One tyrosine stands out on the surface we want to bind: an aromatic ring with a hydroxyl, set among helices that mix greasy side chains with charged ones. The target is FlgN from a Tissierellia bacterium, a member of a family of flagellar export chaperones.

Target sequence: MEELLRCKLKEANKFKELTQRINELSIKTEHVNVDSLIEERQGIIDNIDKINLTIKEEKSKEDYVETEEIKRINKEISRVFVKAYEIDNQIRKNINNELKTIKKILNHPDANTMFNIKI

That tyrosine is Y85. Around it lie hydrophobic residues such as F15, I45, I48 and F81, and charged ones such as E39, R41, D49, D88 and R92. So a binder here needs both greasy and polar side chains, suitably placed.

Our binder is a nanobody, which meets its target mainly through three loops: CDR1, CDR2 and CDR3. Numbering is sequential along each chain, not an antibody scheme.

Starting nanobody: EVQLQASGGGLVQAGGSLRLSCAASGRTSSSNPFAWFRQAPGKEREFVTAIYWSLGFTSYTDSVKGRFTISRDNAKNTVYLEMNSLKPEDTAVYYCATAKKYLTLWGTEEEGYDYWGQGTQVTVSS

Predicted starting complex, target first:
Amino acid sequence: MEELLRCKLKEANKFKELTQRINELSIKTEHVNVDSLIEERQGIIDNIDKINLTIKEEKSKEDYVETEEIKRINKEISRVFVKAYEIDNQIRKNINNELKTIKKILNHPDANTMFNIKI
Amino acid sequence: EVQLQASGGGLVQAGGSLRLSCAASGRTSSSNPFAWFRQAPGKEREFVTAIYWSLGFTSYTDSVKGRFTISRDNAKNTVYLEMNSLKPEDTAVYYCATAKKYLTLWGTEEEGYDYWGQGTQVTVSS
């Protein structure tokens, strides 16, 4: 059990780090780099899913005991995912702020002039 | 290719409960996010809830927190929405949606979801 949870904690930390890199790049024009990071993050989610299935099997055994170390590692995993959620929420706020700026430009008296230049 | 079938809607009195189901067919991963959206008559479709089963994360819009619960059965490839303490304001067509990948983990935007169910009607009477 402890080794499974340590593996899950490693994957959780990788997930958080990739989320931070996506946040840092979400403002830039380097679209290709963001796509590859999203794919890599999806791969980490798939690995966690496999670990969770094995954790479920181990928990179903009659001799399963939840030790203090298991509790500690689970708390750390939860803390890492909470932090990743906070960073992911920043990505969403950044996107929404960009949409608000675009809406202000479109509502400006000169909005048609901007679109005519692109035609 | 993914096909989603939402069901379990109906007519219920205020304070009542319903359970919605979203059965997925085609190529899905247990790692793909699933969400419920809803659309009331004359309103835009709005985010209700999402689940990332692999991460044990759920997200809820404020108006349904504590009343609605999303869950997933990976063996059946089905997502559920348990709706308790229903209010007339919950009256809407409820849609399930999924994505293969998205920019944010907890996306509340329709554009973040690639596949949509047909929806199921929920009507909550006074």

Every structure here is modelled, and every outcome is a prediction computed from those models of the two proteins together; nothing has been measured. For this starting design, the model finds no placement on FlgN that we can trust.

## L55W and L105K

The first candidate carries L55W in CDR2 and L105K in CDR3. It is predicted to bind worse, so the working design stays as it is. Neither the old side chains nor the new ones have a reliable position, so contacts can't explain the result. In general terms, tryptophan is much bulkier than leucine, and lysine swaps a greasy side chain for a charged one.

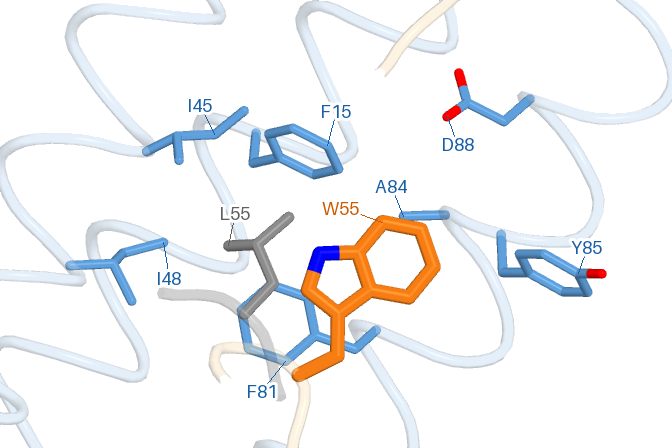
L55W, with the old side chain in gray, the new one in orange and target residues including I45, I48, F81 and Y85 in blue. Each close-up shows one of several predicted models, with close polar atoms joined by dashes; the text follows the consensus of the predictions, so the two can differ.

## W53K and S54Y

Now two neighbours in CDR2: W53K and S54Y. This candidate, too, is predicted to bind worse, and neither substitution is kept. Again there is no dependable pose before or after. W53K removes an aromatic surface and adds a positive charge, while S54Y adds a large ring, but the model doesn't say which matters.

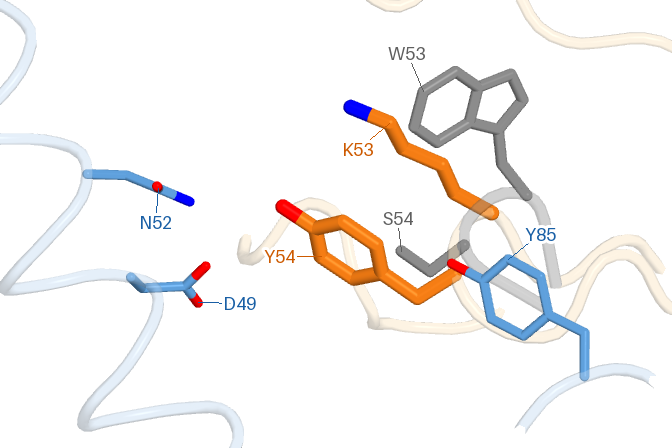
S54Y and W53K near the target's D49, N52 and Y85, with the old binder laid onto the new pose.

## S31N and L103N

This candidate pairs S31N in CDR1 with L103N in CDR3. It is predicted to bind better, and both substitutions enter the working design. The binder now has a believable placement. N31 lies against the target's I45 and D49, while N103 makes no lasting contact. Asparagine is larger than serine and still polar, which probably suits a spot beside an aspartate. The two changes came together, though, so N31 can't claim the gain alone.

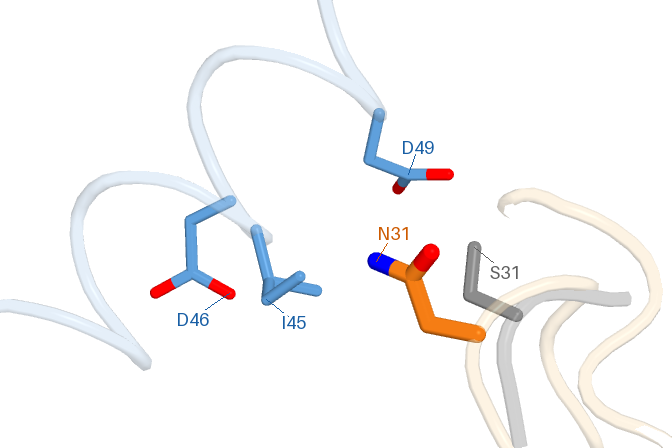
S31N near the target's I45, D46 and D49, with the old binder laid onto the new pose.

## L55S and S59T

Back to CDR2, with L55S and S59T. The modelled interaction gets weaker, and the working design keeps L55 and S59. There, L55 nestles against the target's I45, I48 and F81, and S59 hydrogen-bonds to Y85. With both replaced, the pose is no longer reliable. Serine is small and polar, so it likely makes a poor partner for that greasy trio; the part played by S59T stays open.

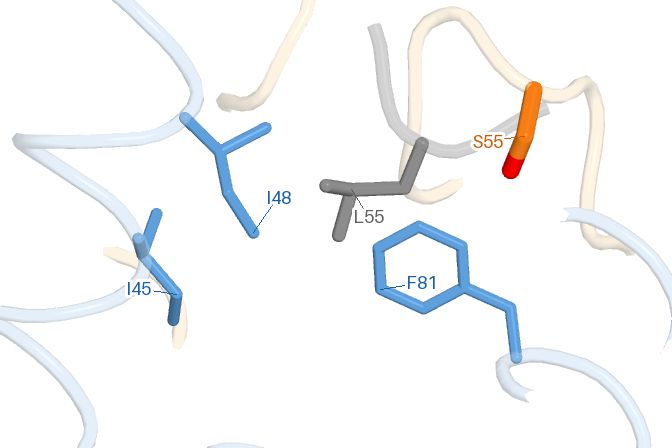
L55S beside the target's I45, I48 and F81.

## W106L and G107L

Two adjacent CDR3 positions change here: W106L and G107L. The modelled interaction gets far stronger, and both leucines are carried forward. W106 had packed against the target's I38, and L106 touches nothing consistently. L107, where glycine had no side chain to offer, now lies along R92. The whole pose shifts as well: W53 gains F15, A84 and Y85, while the hydrogen bonds from S30 to D49 and from S59 to Y85 disappear. The new packing plausibly outweighs those losses, but the leucines aren't separated.

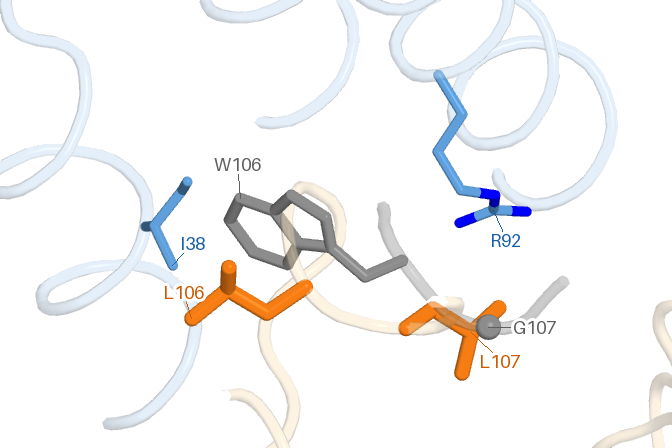
W106L and G107L near the target's I38 and R92.

## K101L and T104P

Staying in CDR3, we take K101L with T104P. This one is predicted to bind far worse, and the working design is unchanged. In it, K101 forms a salt bridge with the target's E39 and packs against Q42. T104 hydrogen-bonds to R41 and D88 and also rests against D88 and I91. The candidate has no trustworthy pose. Proline lacks threonine's hydroxyl, which may cost those polar contacts, but K101L changes at the same time.

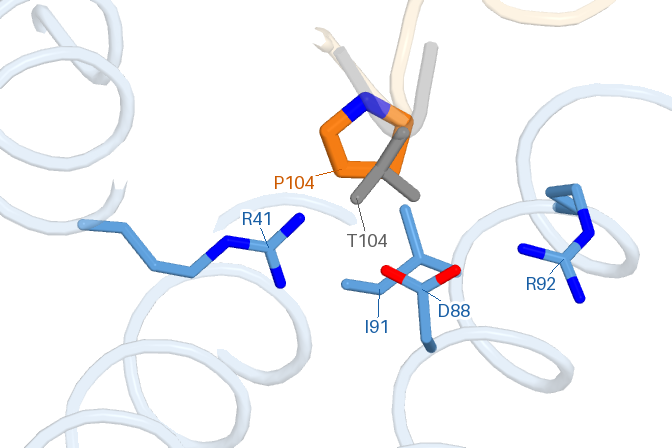
T104P near the target's R41, D88, I91 and R92.

## S54A and T104P

T104P appears again, this time beside S54A in CDR2. Once more the candidate is predicted to bind far worse, and S54 and T104 both stay. S54 only grazes the target's N52, whereas T104 holds its polar contacts with R41 and D88. The defined pose is lost. T104P is common to both of these failures, which makes it the likelier culprit, though not a proven one.

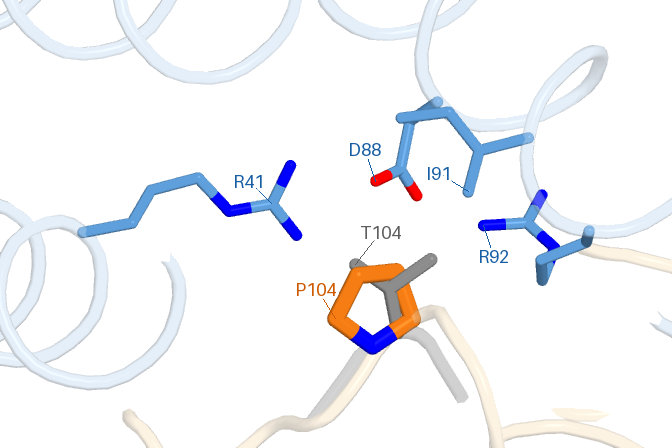
T104P in this second pairing, with the target's R41, D88, I91 and R92.

## W53L and Y102H

Next, two aromatics: W53L in CDR2 and Y102H in CDR3. The modelled interaction gets far weaker, so W53 and Y102 remain. W53 spreads over the target's F15, A84, Y85 and D88. Y102 packs against R41 and D88, its side chain hydrogen-bonds to D88 and R92, and its backbone bonds to Q42. None of this can be placed reliably in the candidate. Leucine and histidine each offer a smaller surface than the residue they replace, a probable part of the cost.

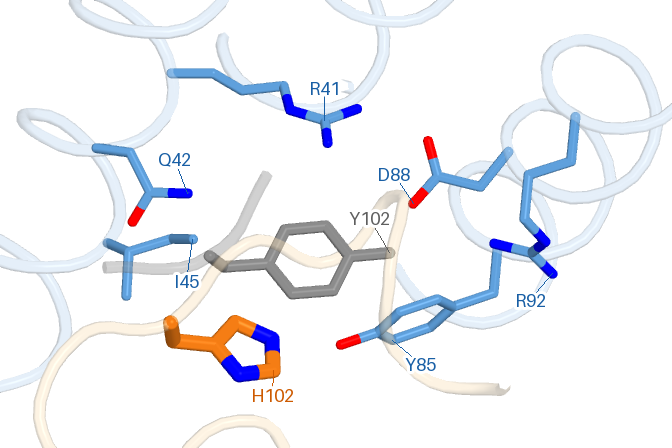
Y102H among the target's R41, Q42, I45, Y85, D88 and R92.

## L55F and L107R

Here L55F in CDR2 meets L107R in CDR3. The candidate is predicted to bind far worse, and both leucines stay. Yet this time there is a pose to read. F55 keeps F81 but loses S78. R107 gains a salt bridge with the target's D88 and a hydrogen bond to N89, while still packing against R92. Elsewhere, Y52 leaves Y85, W53 leaves A84 and K101 leaves Q42. Placing arginine close to R92 sets two positive charges near each other, which may offset the new bonds.

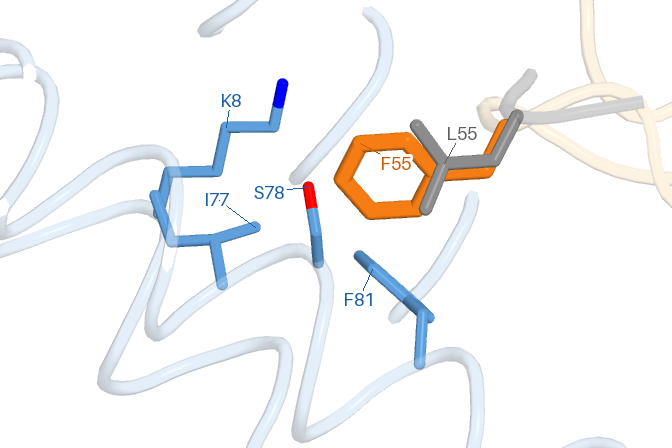
L55F near the target's K8, I77, S78 and F81.

## N31Q, L55I and T104Y

Three substitutions this time, one per loop: N31Q, L55I and T104Y. The result is predicted to be far weaker binding, with nothing kept. In the working design, N31 packs against I45 and D49 and hydrogen-bonds to D49, L55 covers S78 and F81, and T104 reaches R41, D88 and I91. The candidate has no settled pose. Glutamine is longer than asparagine, isoleucine is branched differently from leucine, and tyrosine is far bigger than threonine, so size and shape may matter, but we can't say at which position.

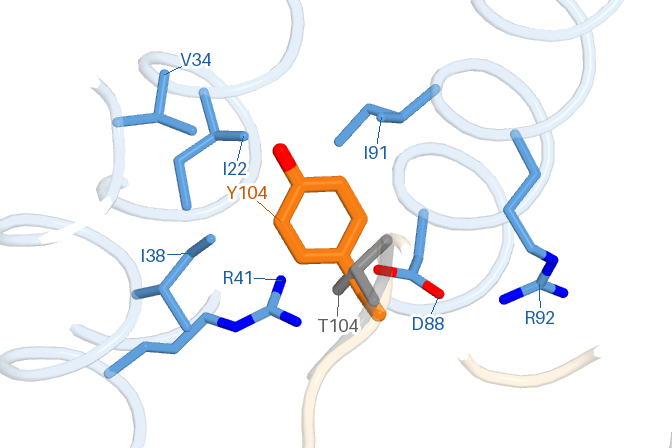
T104Y near the target's I22, V34, I38, R41, D88, I91 and R92.

## W53E and Y102F

We return to the two aromatics with W53E and Y102F. The modelled interaction again gets far weaker, and neither is adopted. E53 makes no lasting contact where W53 had covered F15, A84, Y85 and D88. F102 keeps the backbone hydrogen bond to Q42 but loses the side chain's contacts with R41, D88 and R92. Phenylalanine has the ring without the hydroxyl, so the hydroxyl probably matters. The pose moves too, and N31 loses its packing on I45.

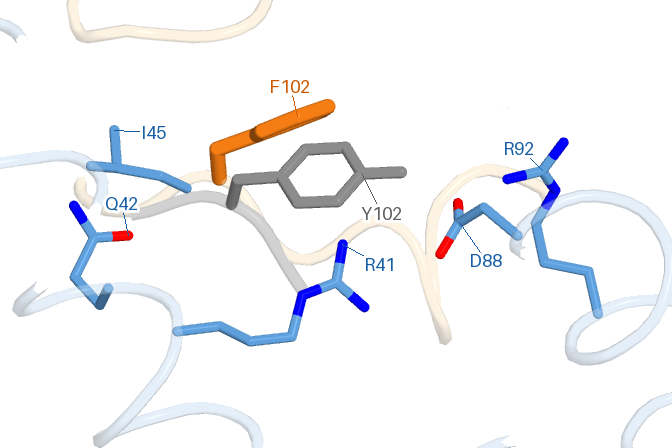
Y102F near the target's R41, Q42, I45, D88 and R92.

## T104S and L107N

In CDR3, T104S joins L107N. This candidate is predicted to bind far worse, leaving the working design alone. T104's contacts with R41, D88 and I91, and L107's packing on R92, can no longer be placed. Serine keeps the hydroxyl but drops threonine's methyl group, and asparagine is less greasy than leucine. Either loss could contribute.

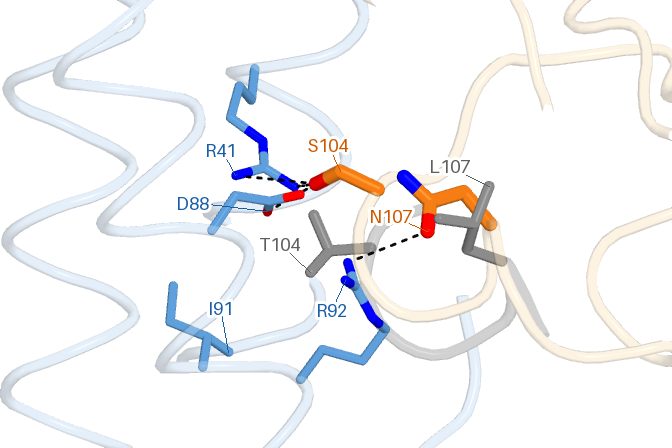
T104S and L107N near the target's R41, D88, I91 and R92.

## Y52L, S54A and K101L

This candidate combines Y52L and S54A in CDR2 with K101L in CDR3. It is predicted to bind better, and all three substitutions join the working design. L52 gives up Y85 and a hydrogen bond to R92, and packs against I45 instead. A54 rests against D49, with a backbone hydrogen bond to N52. L101 loses the salt bridge with E39 but still packs against E39 and Q42. Meanwhile S30 bonds to D49, and N31 bonds to D46 through its side chain and to Q42 through its backbone. W53 lets go of F15 and A84. A greasy L52 facing I45 is a sensible match, but the credit belongs to the set.

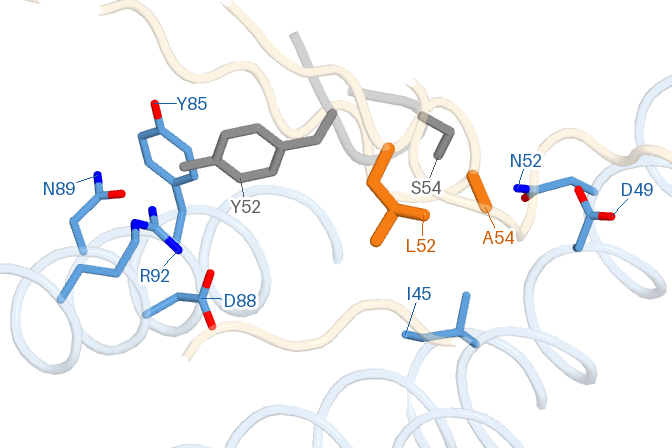
Y52L and S54A among the target's I45, D49, N52, Y85, D88, N89 and R92.

## N32L, A54Q and N103F

Now N32L in CDR1, A54Q in CDR2 and N103F in CDR3. The modelled interaction gets far weaker, and all three are dropped. N32 just grazes Q42, A54 sits against D49 and bonds to N52 through its backbone, and N103 packs against I38. The new side chains have no reliable positions. All three are larger than those they replace, so crowding is a fair suspicion.

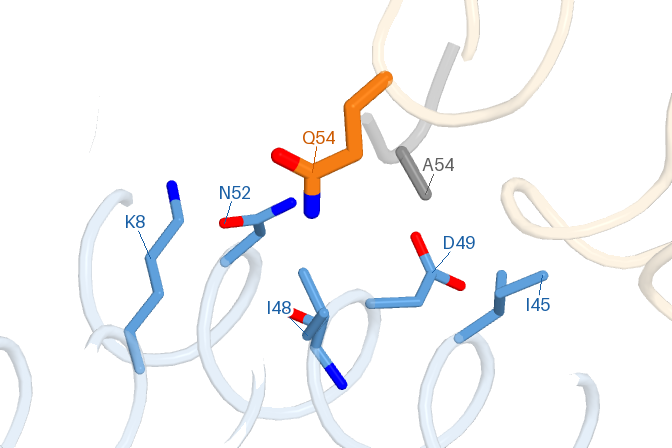
A54Q near the target's K8, I45, I48, D49 and N52, with the variant laid onto the earlier design's pose.

## N103S and L107G

Two CDR3 positions shrink: N103S and L107G. The candidate is predicted to bind far worse, and N103 and L107 stay. N103's contact with I38 and L107's with R92 both lose their defined placement. Glycine has no side chain to cover R92, and serine is shorter than asparagine; lost surface is the simplest reading.

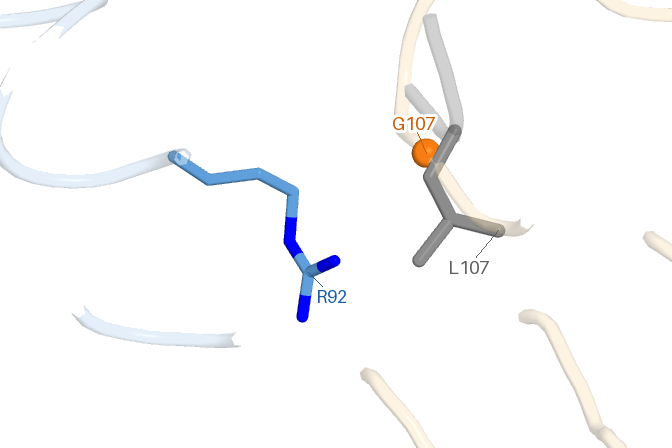
L107G near the target's R92, with the variant laid onto the earlier design's pose.

## N103D and T104V

Neighbours again: N103D and T104V. Far weaker binding is predicted, and the working design stands. N103 packs against I38, while T104 bonds to R41 and D88 and also touches I91 and R92. No dependable pose survives. Valine is close to threonine in size but has no hydroxyl, so the polar contacts are a likely loss. N103D adds a negative charge, and its share is unknown.

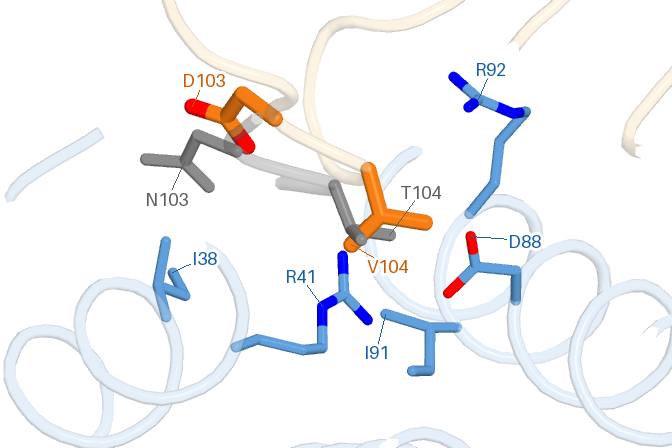
T104V and N103D near the target's I38, R41, D88, I91 and R92.

## F57V and L105Q

F57V in CDR2 comes with L105Q in CDR3. The modelled interaction gets far weaker, and F57 and L105 are retained. F57 lies across F15, A84, Y85 and D88, and L105 packs against I95. Both contacts lose their reliable placement. Valine has no aromatic ring, and glutamine is polar where leucine meets an isoleucine; both changes plausibly hurt.

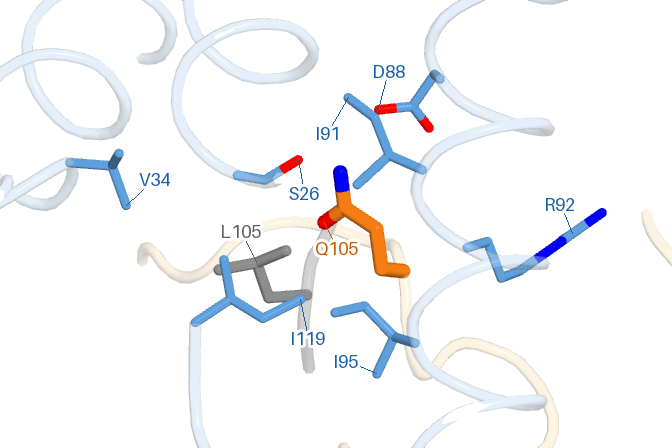
L105Q near the target's S26, V34, D88, I91, R92, I95 and I119.

## F57I and S59Y

F57 is tested again, as F57I, alongside S59Y. The candidate is predicted to bind worse, and neither substitution is carried forward. The pose holds here. I57 keeps Y85 but loses F15, A84 and D88. Y59 packs against R92, where S59 had only brushed N89 and R92. L55 also gains I45, L101 gains I38, and Y102 gains a hydrogen bond to R92. These additions don't make up the difference, perhaps because isoleucine can't replace the phenylalanine ring.

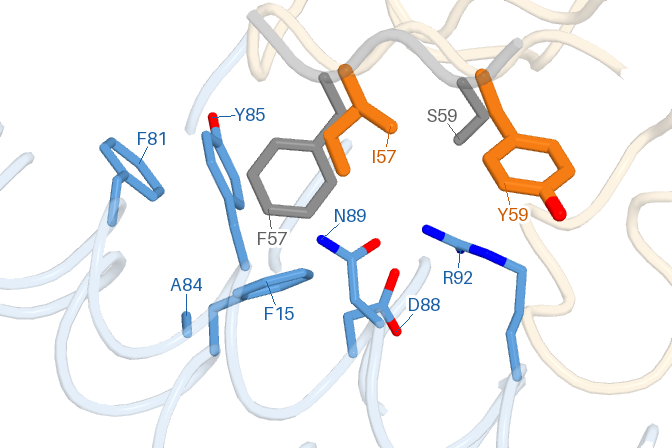
F57I and S59Y among the target's F15, F81, A84, Y85, D88, N89 and R92.

## What this target wants from a binder

The best design overall is the working design we now hold, with S31N, Y52L, S54A, K101L, L103N, W106L and G107L. It is predicted to bind far better than the start, with a confident modelled interface.

Final design: EVQLQASGGGLVQAGGSLRLSCAASGRTSSNNPFAWFRQAPGKEREFVTAILWALGFTSYTDSVKGRFTISRDNAKNTVYLEMNSLKPEDTAVYYCATAKLYNTLLLTEEEGYDYWGQGTQVTVSS

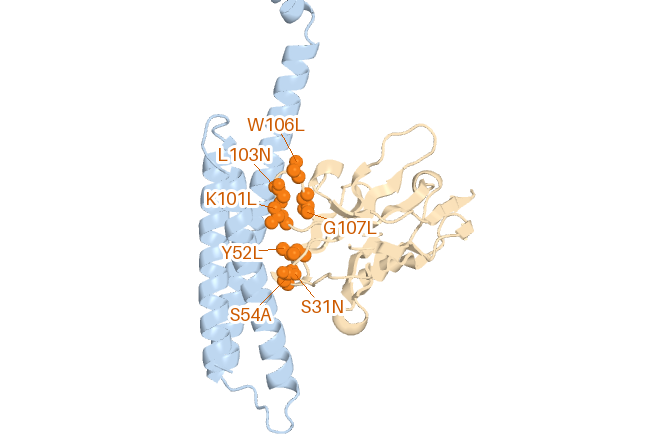
The whole final complex, with the target in pale blue, the binder in pale orange and the side chains that differ from the start as orange spheres.

The predictions favor a greasy CDR2 against F15, I45, I48, F81 and Y85. L52 and L55 supply aliphatic surface, and F57 supplies an aromatic ring. At 55, tryptophan, serine, phenylalanine and isoleucine all appear in weaker candidates; at 57, so do valine and isoleucine. A small residue suits 54: alanine sits in the best design, while tyrosine and glutamine appear only in weaker ones.

In CDR1, the predictions favor asparagine at 31, near D46 and D49, over serine or the longer glutamine. In CDR3, they favor tyrosine at 102, with both ring and hydroxyl, and threonine at 104, where proline, tyrosine, serine and valine all accompany large losses. Asparagine at 103 fits beside I38, and leucine suits 105 against I95 and 107 against R92. L101 works without a salt bridge to E39.

What to avoid, on these predictions, is polar or charged replacement of the leucines at 55, 105 and 107, including a positive charge beside R92, and loss of the ring at 57. W53 is less clear: its replacements all came in weaker candidates, but it was never tested after its contacts with F15 and A84 had gone. And since every candidate changed at least two positions, these are well-supported leanings, not isolated effects.